The target was the peptidase A2 domain-containing protein of Puccinia triticina.

Target sequence: MTPPTPKRETKRIIVQLDLNGTLVRAMIYTGSELDLITENAAKRAGLRQQTLAKPIAVRLALRGRSMDWVILCHFVTATLHDPTSGLAFDDVPLRIGHIDGDYDLIIGTDFLERFDLSPSILHRLLHCNQTQIDIYDYRVNESS

Starting binder sequence: GPEYKGLVTVEVIDDEGREYTFNIRVWKEDGRHYFVFESPERERLLREVLGADNTSFLYFLIAQEVDQ

Structure prediction before any mutation:
């Protein structure tokens, strides 16, 4: 009689946004200043990769394994909007990188500050202080 | 106390093709990652080579990998 180990609910907010006509999942991560997108998601959205700084390549090795090379200077610029409310976020620079997990984007503190968004872990939402619109985690409505 | 997450070796090739290697020990405490270089001189060199924004991105990549 071992009770099931409760799943450690990640205290994460994942919102579904429209990225230039493509729906993507964006994880809110206040541990990152920068906003990130996967190469796959950028390609699906038809975004043209830009390189404004000198390209620098990095590769990590951990626990006897080497990872793939990453180019740090690649980015795209995009418009994001909440498809439910229409709240739009224009001219967002997104660094192209690898994201572990089932998300396409990481939204960091630069984005939250720029658009005056307050994350609520308890309610699993982003609150826009300028419009009073709430953008809910996409999972909030799945069990209704 | 801090949790040791591992030793990460970072290979860097800059825009002129120069190659660098950095060894970084990573700890985690209270949800924050701490990055410890072999010396302050190696840390300064990394920041010079990458610049501020790329250094922040590298730390994000390292944190993601050590937390797996």
């Amino acid at each position: 009689m071992t009770p099931p180990t409760p799943k450690r609910e990640t205290k994460r907010i994942i919102v579904q946004l429209d990225l230039n006509g493509t729906l993507v999942r964006a994880m809110i991560y206040t541990g990152s200043e920068l906003d990130l997108i996967t190469e796959n998601a950028a390609k699906r959205a038809g975004l043209r990769q830009q390189t404004l700084a000198k390209p620098i390549a990095v590769r990590l090795a951990l626990r006897g394994r080497s990872m793939d090379w990453v180019i740090l200077c690649h980015f795209v610029t995009a418009t994001l909007h909440d498809p439910t409310s229409g709240l739009a976020f224009d001219d967002v620079p997104l660094r192209i990188g690898h994201i572990d997990g089932d998300y396409d984007l990481i939204i960091g503190t630069d984005f939250l500050e720029r658009f005056d968004l307050s994350p609520s872990i308890l309610h699993r939402l982003l609150h826009c202080n300028q419009t009073q619109i709430d953008i809910y985690d996409y999972r909030v409505n799945e069990s209704s | 106390g801090p949790e040791y997450k591992g030793l990460v070796t970072v290979e860097v090739i800059d825009d002129e093709g120069r190659e660098y290697t950095f060894n970084i020990r990573v700890w985690k405490e209270d949800g924050r990652h701490y990055f410890v270089f072999e010396s302050p001189e190696r840390e300064r060199l990394l920041r010079e080579v990458l610049g501020a924004d790329n250094t922040s991105f590298l730390y994000f990549l390292i944190a993601q990998e050590v937390d797996q």

Every structure and effect described here was computed, not measured.

The first variant was D15→W/Q64→H. Binder D15 lay in a loop against target K54 and P55, while Q64, in the second helix, hydrogen-bonded to the backbone of target H98 and D100. The variant was predicted to outperform the starting binder and became the template, the design on which further mutations were made. W15 kept the backbone bond to target P55 and the contact with K54. H64 turned to target Y103 and I106, and binder Q68 lost its bond to target D100. Neither mutation could be credited alone.

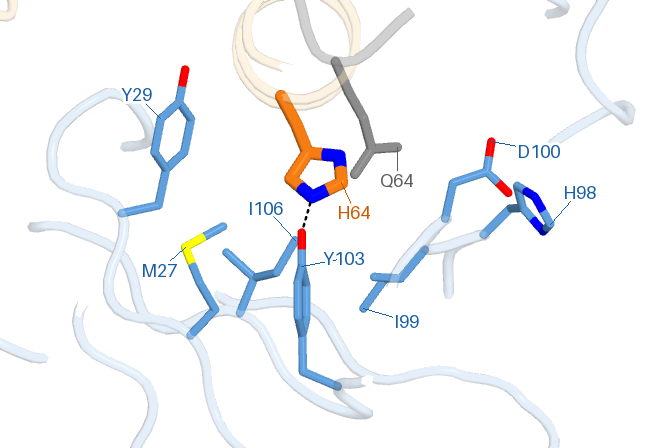
Q64→H near target H98, D100, Y103 and I106, with the old side chain gray, the new one orange and target residues blue. Each close-up shows one of several predicted models, with close polar atoms joined by dashes; the text counts only contacts that most of the models share.

F57→L/E65→F altered the second helix, where F57 rested on target L34, L36, L72 and R95, and E65 touched target L60 and M67 near the like-charged D100. Predicted binding was flat, and the template stayed. L57 kept the same partners, and F65 spread along the target from L60 to M67. Binder V66 lost a backbone bond to target R63, which may have offset the added packing.

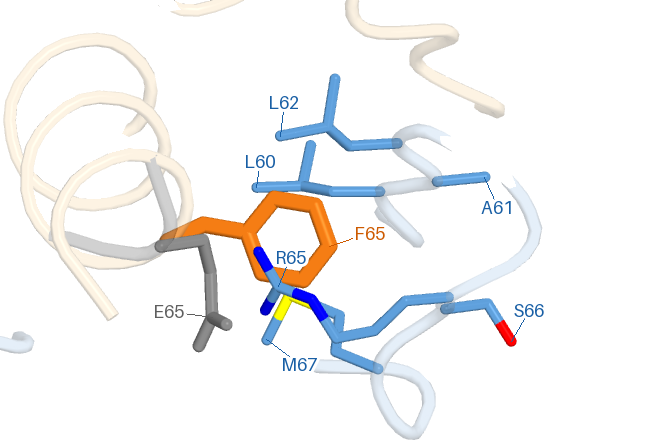
E65→F beside target L60, L62 and M67, with the old binder laid onto the new pose.

W15→H/F57→L replaced the tryptophan at target K54 and P55 and the phenylalanine on the patch around target L36. The pair was neutral for predicted affinity and was not kept. H15 lost the backbone bond, L57 now touched target L72 and F75, and binder F60 left target Y29 and S32 for P93. The helix seemed to have shifted, trading one set of contacts for another.

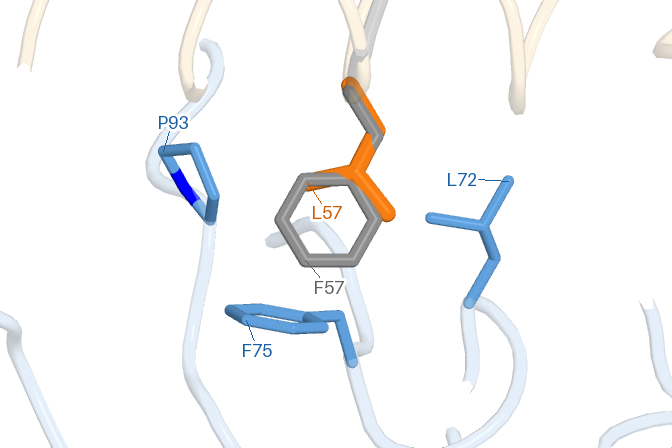
F57→L with target L72, F75 and P93, the old binder laid onto the new pose.

L50→A/I62→E changed a leucine of the first helix that touched target L72 and an isoleucine of the second that touched target L60. The modelled hold loosened greatly, and no reliable complex emerged. Shrinking one hydrophobic side chain and charging another probably removed needed packing, although either could have done most of the damage.

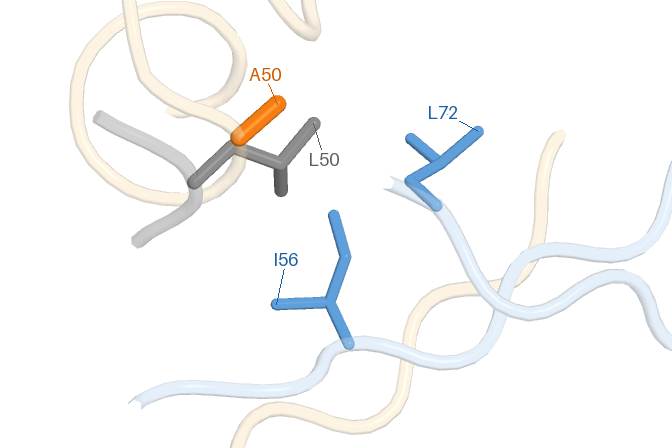
L50→A beside target I56 and L72.

In N54→D/E65→D, the original asparagine lay on target L72 and hydrogen-bonded to R95, and the glutamate lay on target L60 and M67. Benchmarked against the template, this variant ranked far lower for predicted binding, and its position on the target was uncertain. Aspartate holds its charge close to the backbone and favors helices poorly, so it may have suited these partly hydrophobic sites badly.

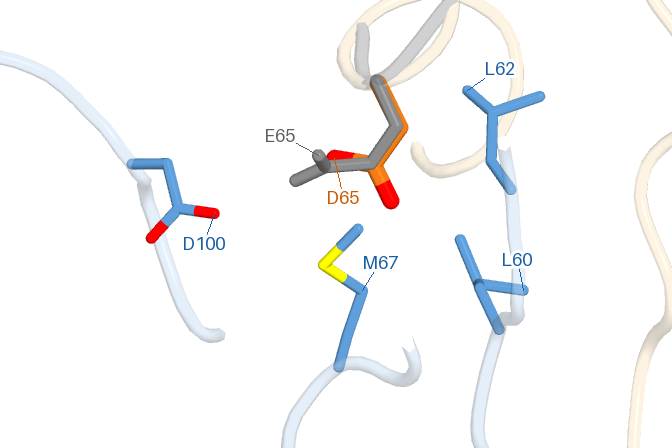
E65→D near target L60, M67 and D100, with the variant laid onto the earlier design's pose.

E29→I/E65→F combined a second-strand position that had no steady target contact with the glutamate on target L60 and M67. The variant was expected to match the template, which was retained. I29 also stayed clear of the target. F65 again widened its contacts, while the bond between binder V66 and target R63 disappeared.

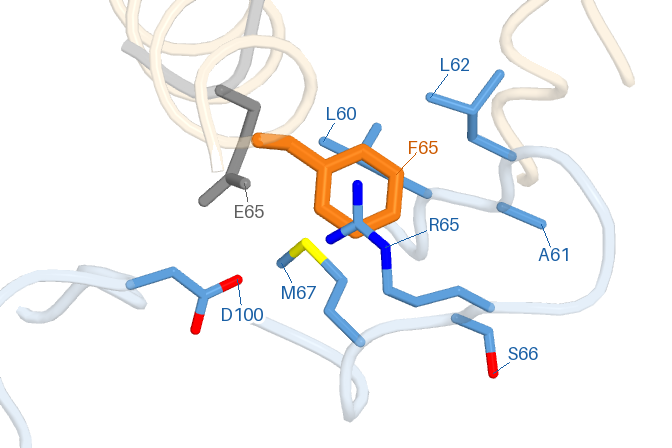
E65→F with target L60, L62, R65, M67 and D100.

F57→Y/E65→W enlarged the residues facing target L36 and L72 and target L60 and M67, respectively. Computed binding went down. Y57 kept its packing and gained a hydrogen bond to the backbone of target I96. W65, however, lost target M67, and binder V66 lost both L62 and R63 of the target. The indole may have crowded that loop, though its effect was not separated from the tyrosine's.

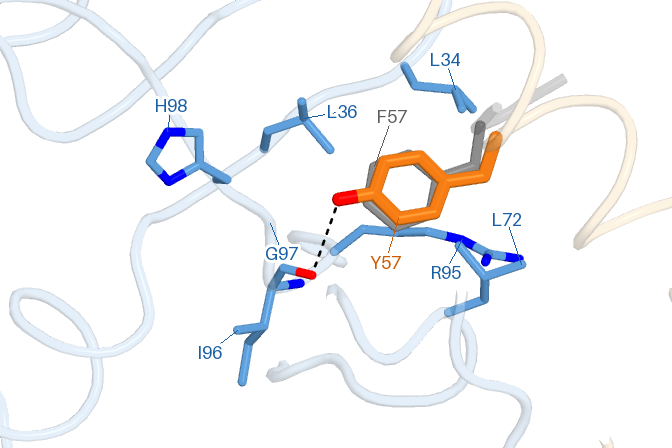
F57→Y among target L34, L36, L72, R95 and I96.

E65→F was then made alone, replacing the acid that lay on target L60 and M67 near D100. It left predicted affinity about the same and was not adopted. The ring touched target L60, A61, L62, R65 and S66, but binder K5 and V66 both lost backbone bonds to target R63. Removing a like charge and adding hydrophobic surface apparently only balanced those losses.

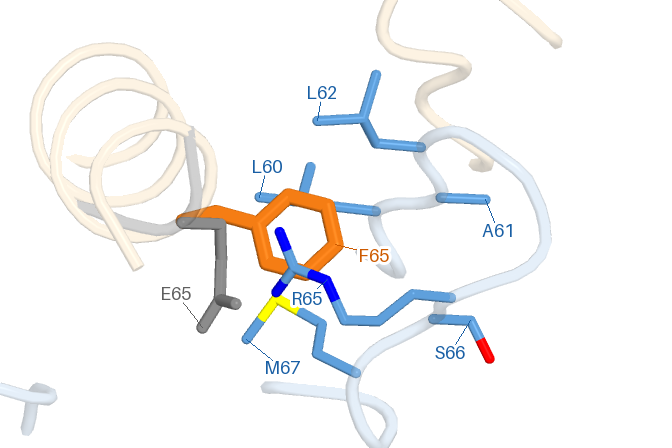
E65→F along target L60, A61, L62, R65 and S66, with the old binder laid onto the new pose.

L61→F/D67→E changed two residues of the second helix, one resting on target V70 and the other hydrogen-bonded to target Y29. With both present, the predicted grip weakened. F61 added target L60, but E67 made no lasting contact and binder F57 lost target L34. The longer acid may have been unable to reproduce the bond, or the ring may have nudged the helix.

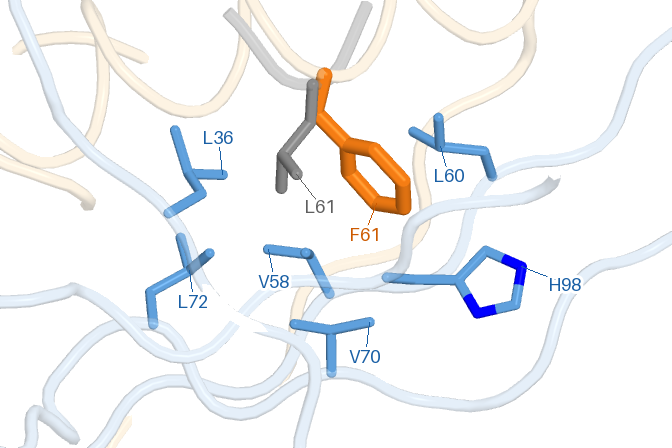
L61→F amid target V58, L60, V70 and L72.

T9→N/V12→G lay in the first strand, where T9 paired through its backbone with target A61 and V12 leaned on target V58. The variant ranked below the template in predicted binding. N9 preserved the pairing, but G12 scarcely reached the target, and binder E11 no longer lay against target R59 and W69. Losing two β-branched residues plausibly made the strand less firm.

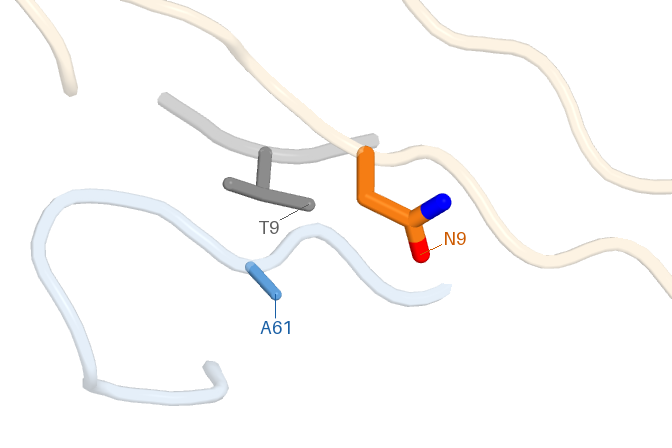
T9→N opposite target A61.

F57→M/H64→Q replaced the ring on target L34, L36, L72 and R95 and the histidine at target Y103 and I106. This variant was predicted to be the better binder and became the template. M57 touched only target L36, while Q64 recovered its bonds to the backbone of target H98 and D100, and binder Q68 regained target D100. These polar contacts may have outweighed the lost packing, but the two mutations were not tested apart.

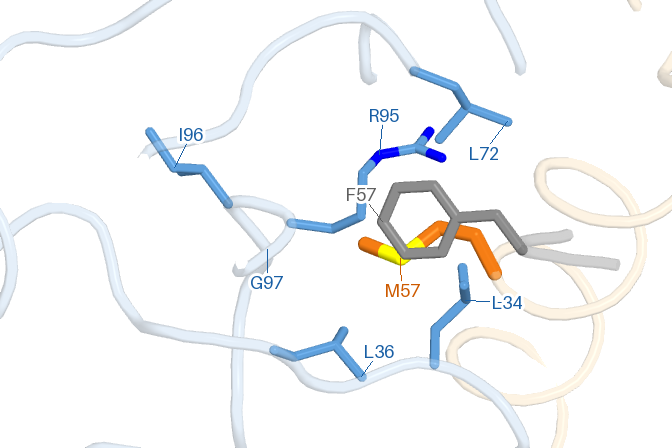
F57→M with target L34, L36, L72 and R95.

I13→L/D30→N involved a strand residue that paired with target A57 and touched W69, and a loop residue with no persistent target contact. The modelled binding held level, and the template was unchanged. L13 kept both interactions and N30 gained none, as might be expected of conservative exchanges.

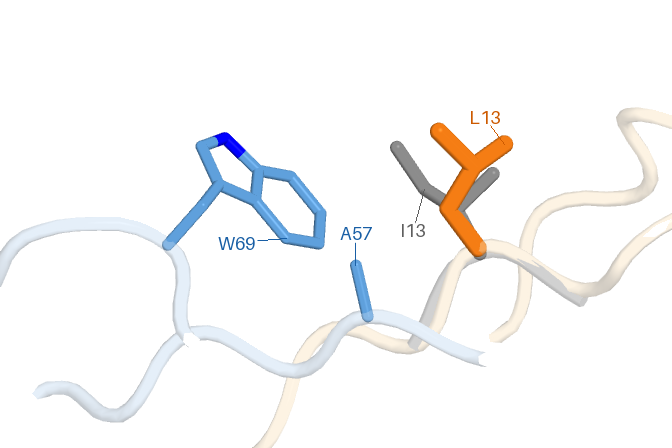
I13→L beside target A57 and W69.

E11→I/I13→F changed two strand residues that both touched target W69, with E11 also forming a salt bridge to target R59. The substitutions reduced predicted affinity. Backbone pairing and contact with W69 survived, but I11 lost the salt bridge and the packing against R59. That loss was a likely cause, although the bulk of F13 could have contributed.

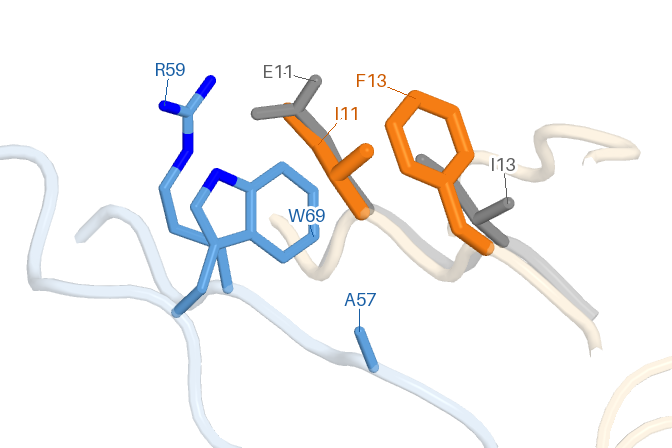
E11→I/I13→F facing target A57, R59 and W69.

M57→Q replaced a methionine whose only partner was target L36. The predicted hold tightened greatly, and the variant became the template. Q57 lay against target L36, L72 and R95 and hydrogen-bonded to both R95 and the backbone of I96. Glutamine probably suited this mixed site because its methylenes could cover the leucines while its amide met the polar groups. Y57 had also reached I96, but without the bond to R95 and in the company of W65.

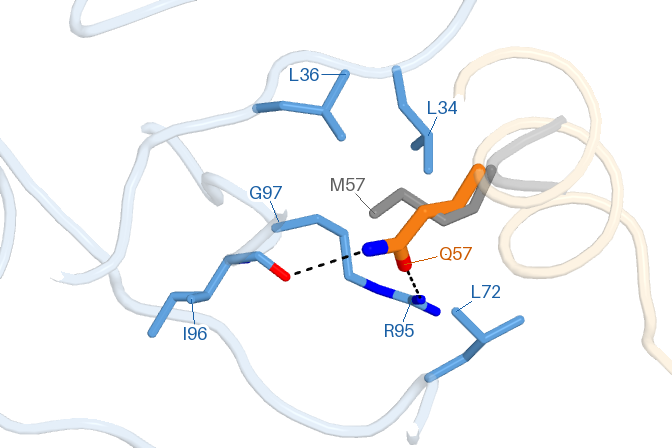
M57→Q among target L36, L72, R95 and I96.

T9→I/E65→M altered the threonine paired with target A61 and the glutamate on target L60 and M67. Measured against the template by prediction alone, it ranked lower for binding. I9 kept the backbone bond and M65 added target A61 and L62, but binder V66 lost its bond to target R63. That bond had also been lost in neutral variants, so the contacts did not fully explain the decline.

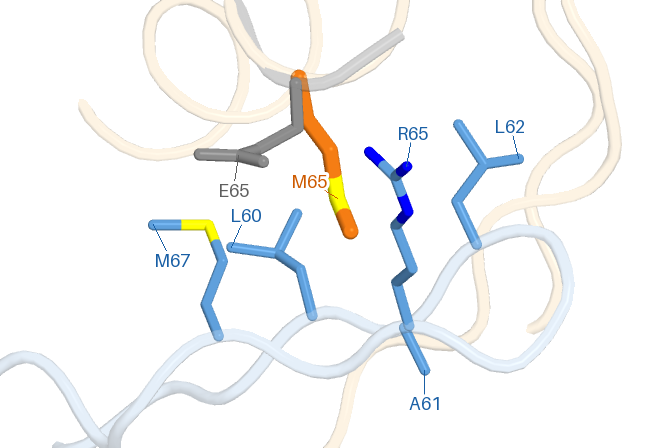
E65→M with target L60, A61, L62 and M67.

T9→D/D53→Q changed the same strand threonine opposite target A61 and a second-helix aspartate that touched target L34 near the like-charged D110. The template was predicted to remain the better binder. Q53 hydrogen-bonded to target D110 and D9 kept the backbone pairing, but binder F60 lost target Y29, and contact with target L34 passed from binder residues 53 and 56 to 57 and 60. Aspartate's poor fit in strands, or this repacking, may have outweighed the relief of repulsion.

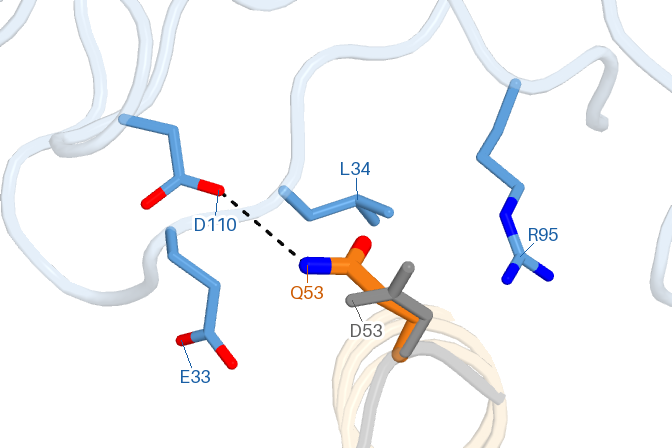
D53→Q near target E33, L34, R95 and D110.

The best design was the M57→Q variant, which differed from the start by D15→W/F57→Q. Its interface was confidently modelled, and it was predicted to bind far better than the starting binder.

Final binder sequence: GPEYKGLVTVEVIDWEGREYTFNIRVWKEDGRHYFVFESPERERLLREVLGADNTSQLYFLIAQEVDQ

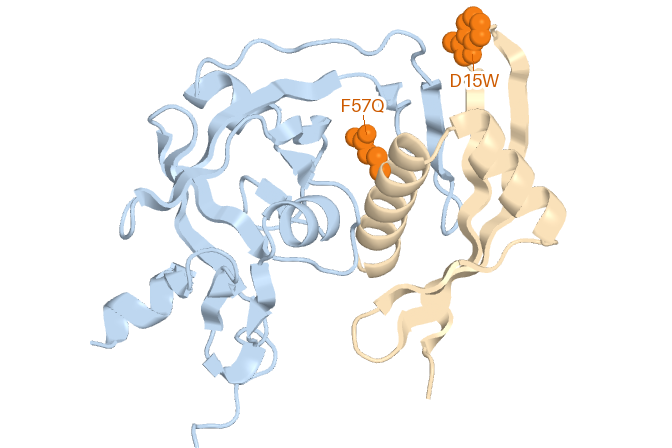
The final complex, with the target pale blue, the binder pale orange and side chains that differ from the start as orange spheres.

The predictions favored a binder that paired a strand with the target's A57, R59 and A61 and laid a helix across the neighboring hydrophobic surface. Along the strand they favored an acid at binder position 11 for target R59, an aliphatic residue at 13 for target W69, and retention of T9 and V12, although these were only changed in pairs. W15 was carried forward against target K54 and I56, but its own contribution was never isolated.

In the helices, the clearest preference was for glutamine at binder position 57, packing on target L36 and L72 while bonding to R95 and I96. The best model also kept hydrophobic L50, F60 and I62, with N54 bonded to target R95 and Q64 to the target backbone at H98 and D100. The predictions argued against combining a smaller residue at binder position 50 with a charge at 62, against aspartates at both 54 and 65, and against replacing both 11 and 13 with I and F. Larger hydrophobic residues at 65 made more contacts but never improved predicted binding.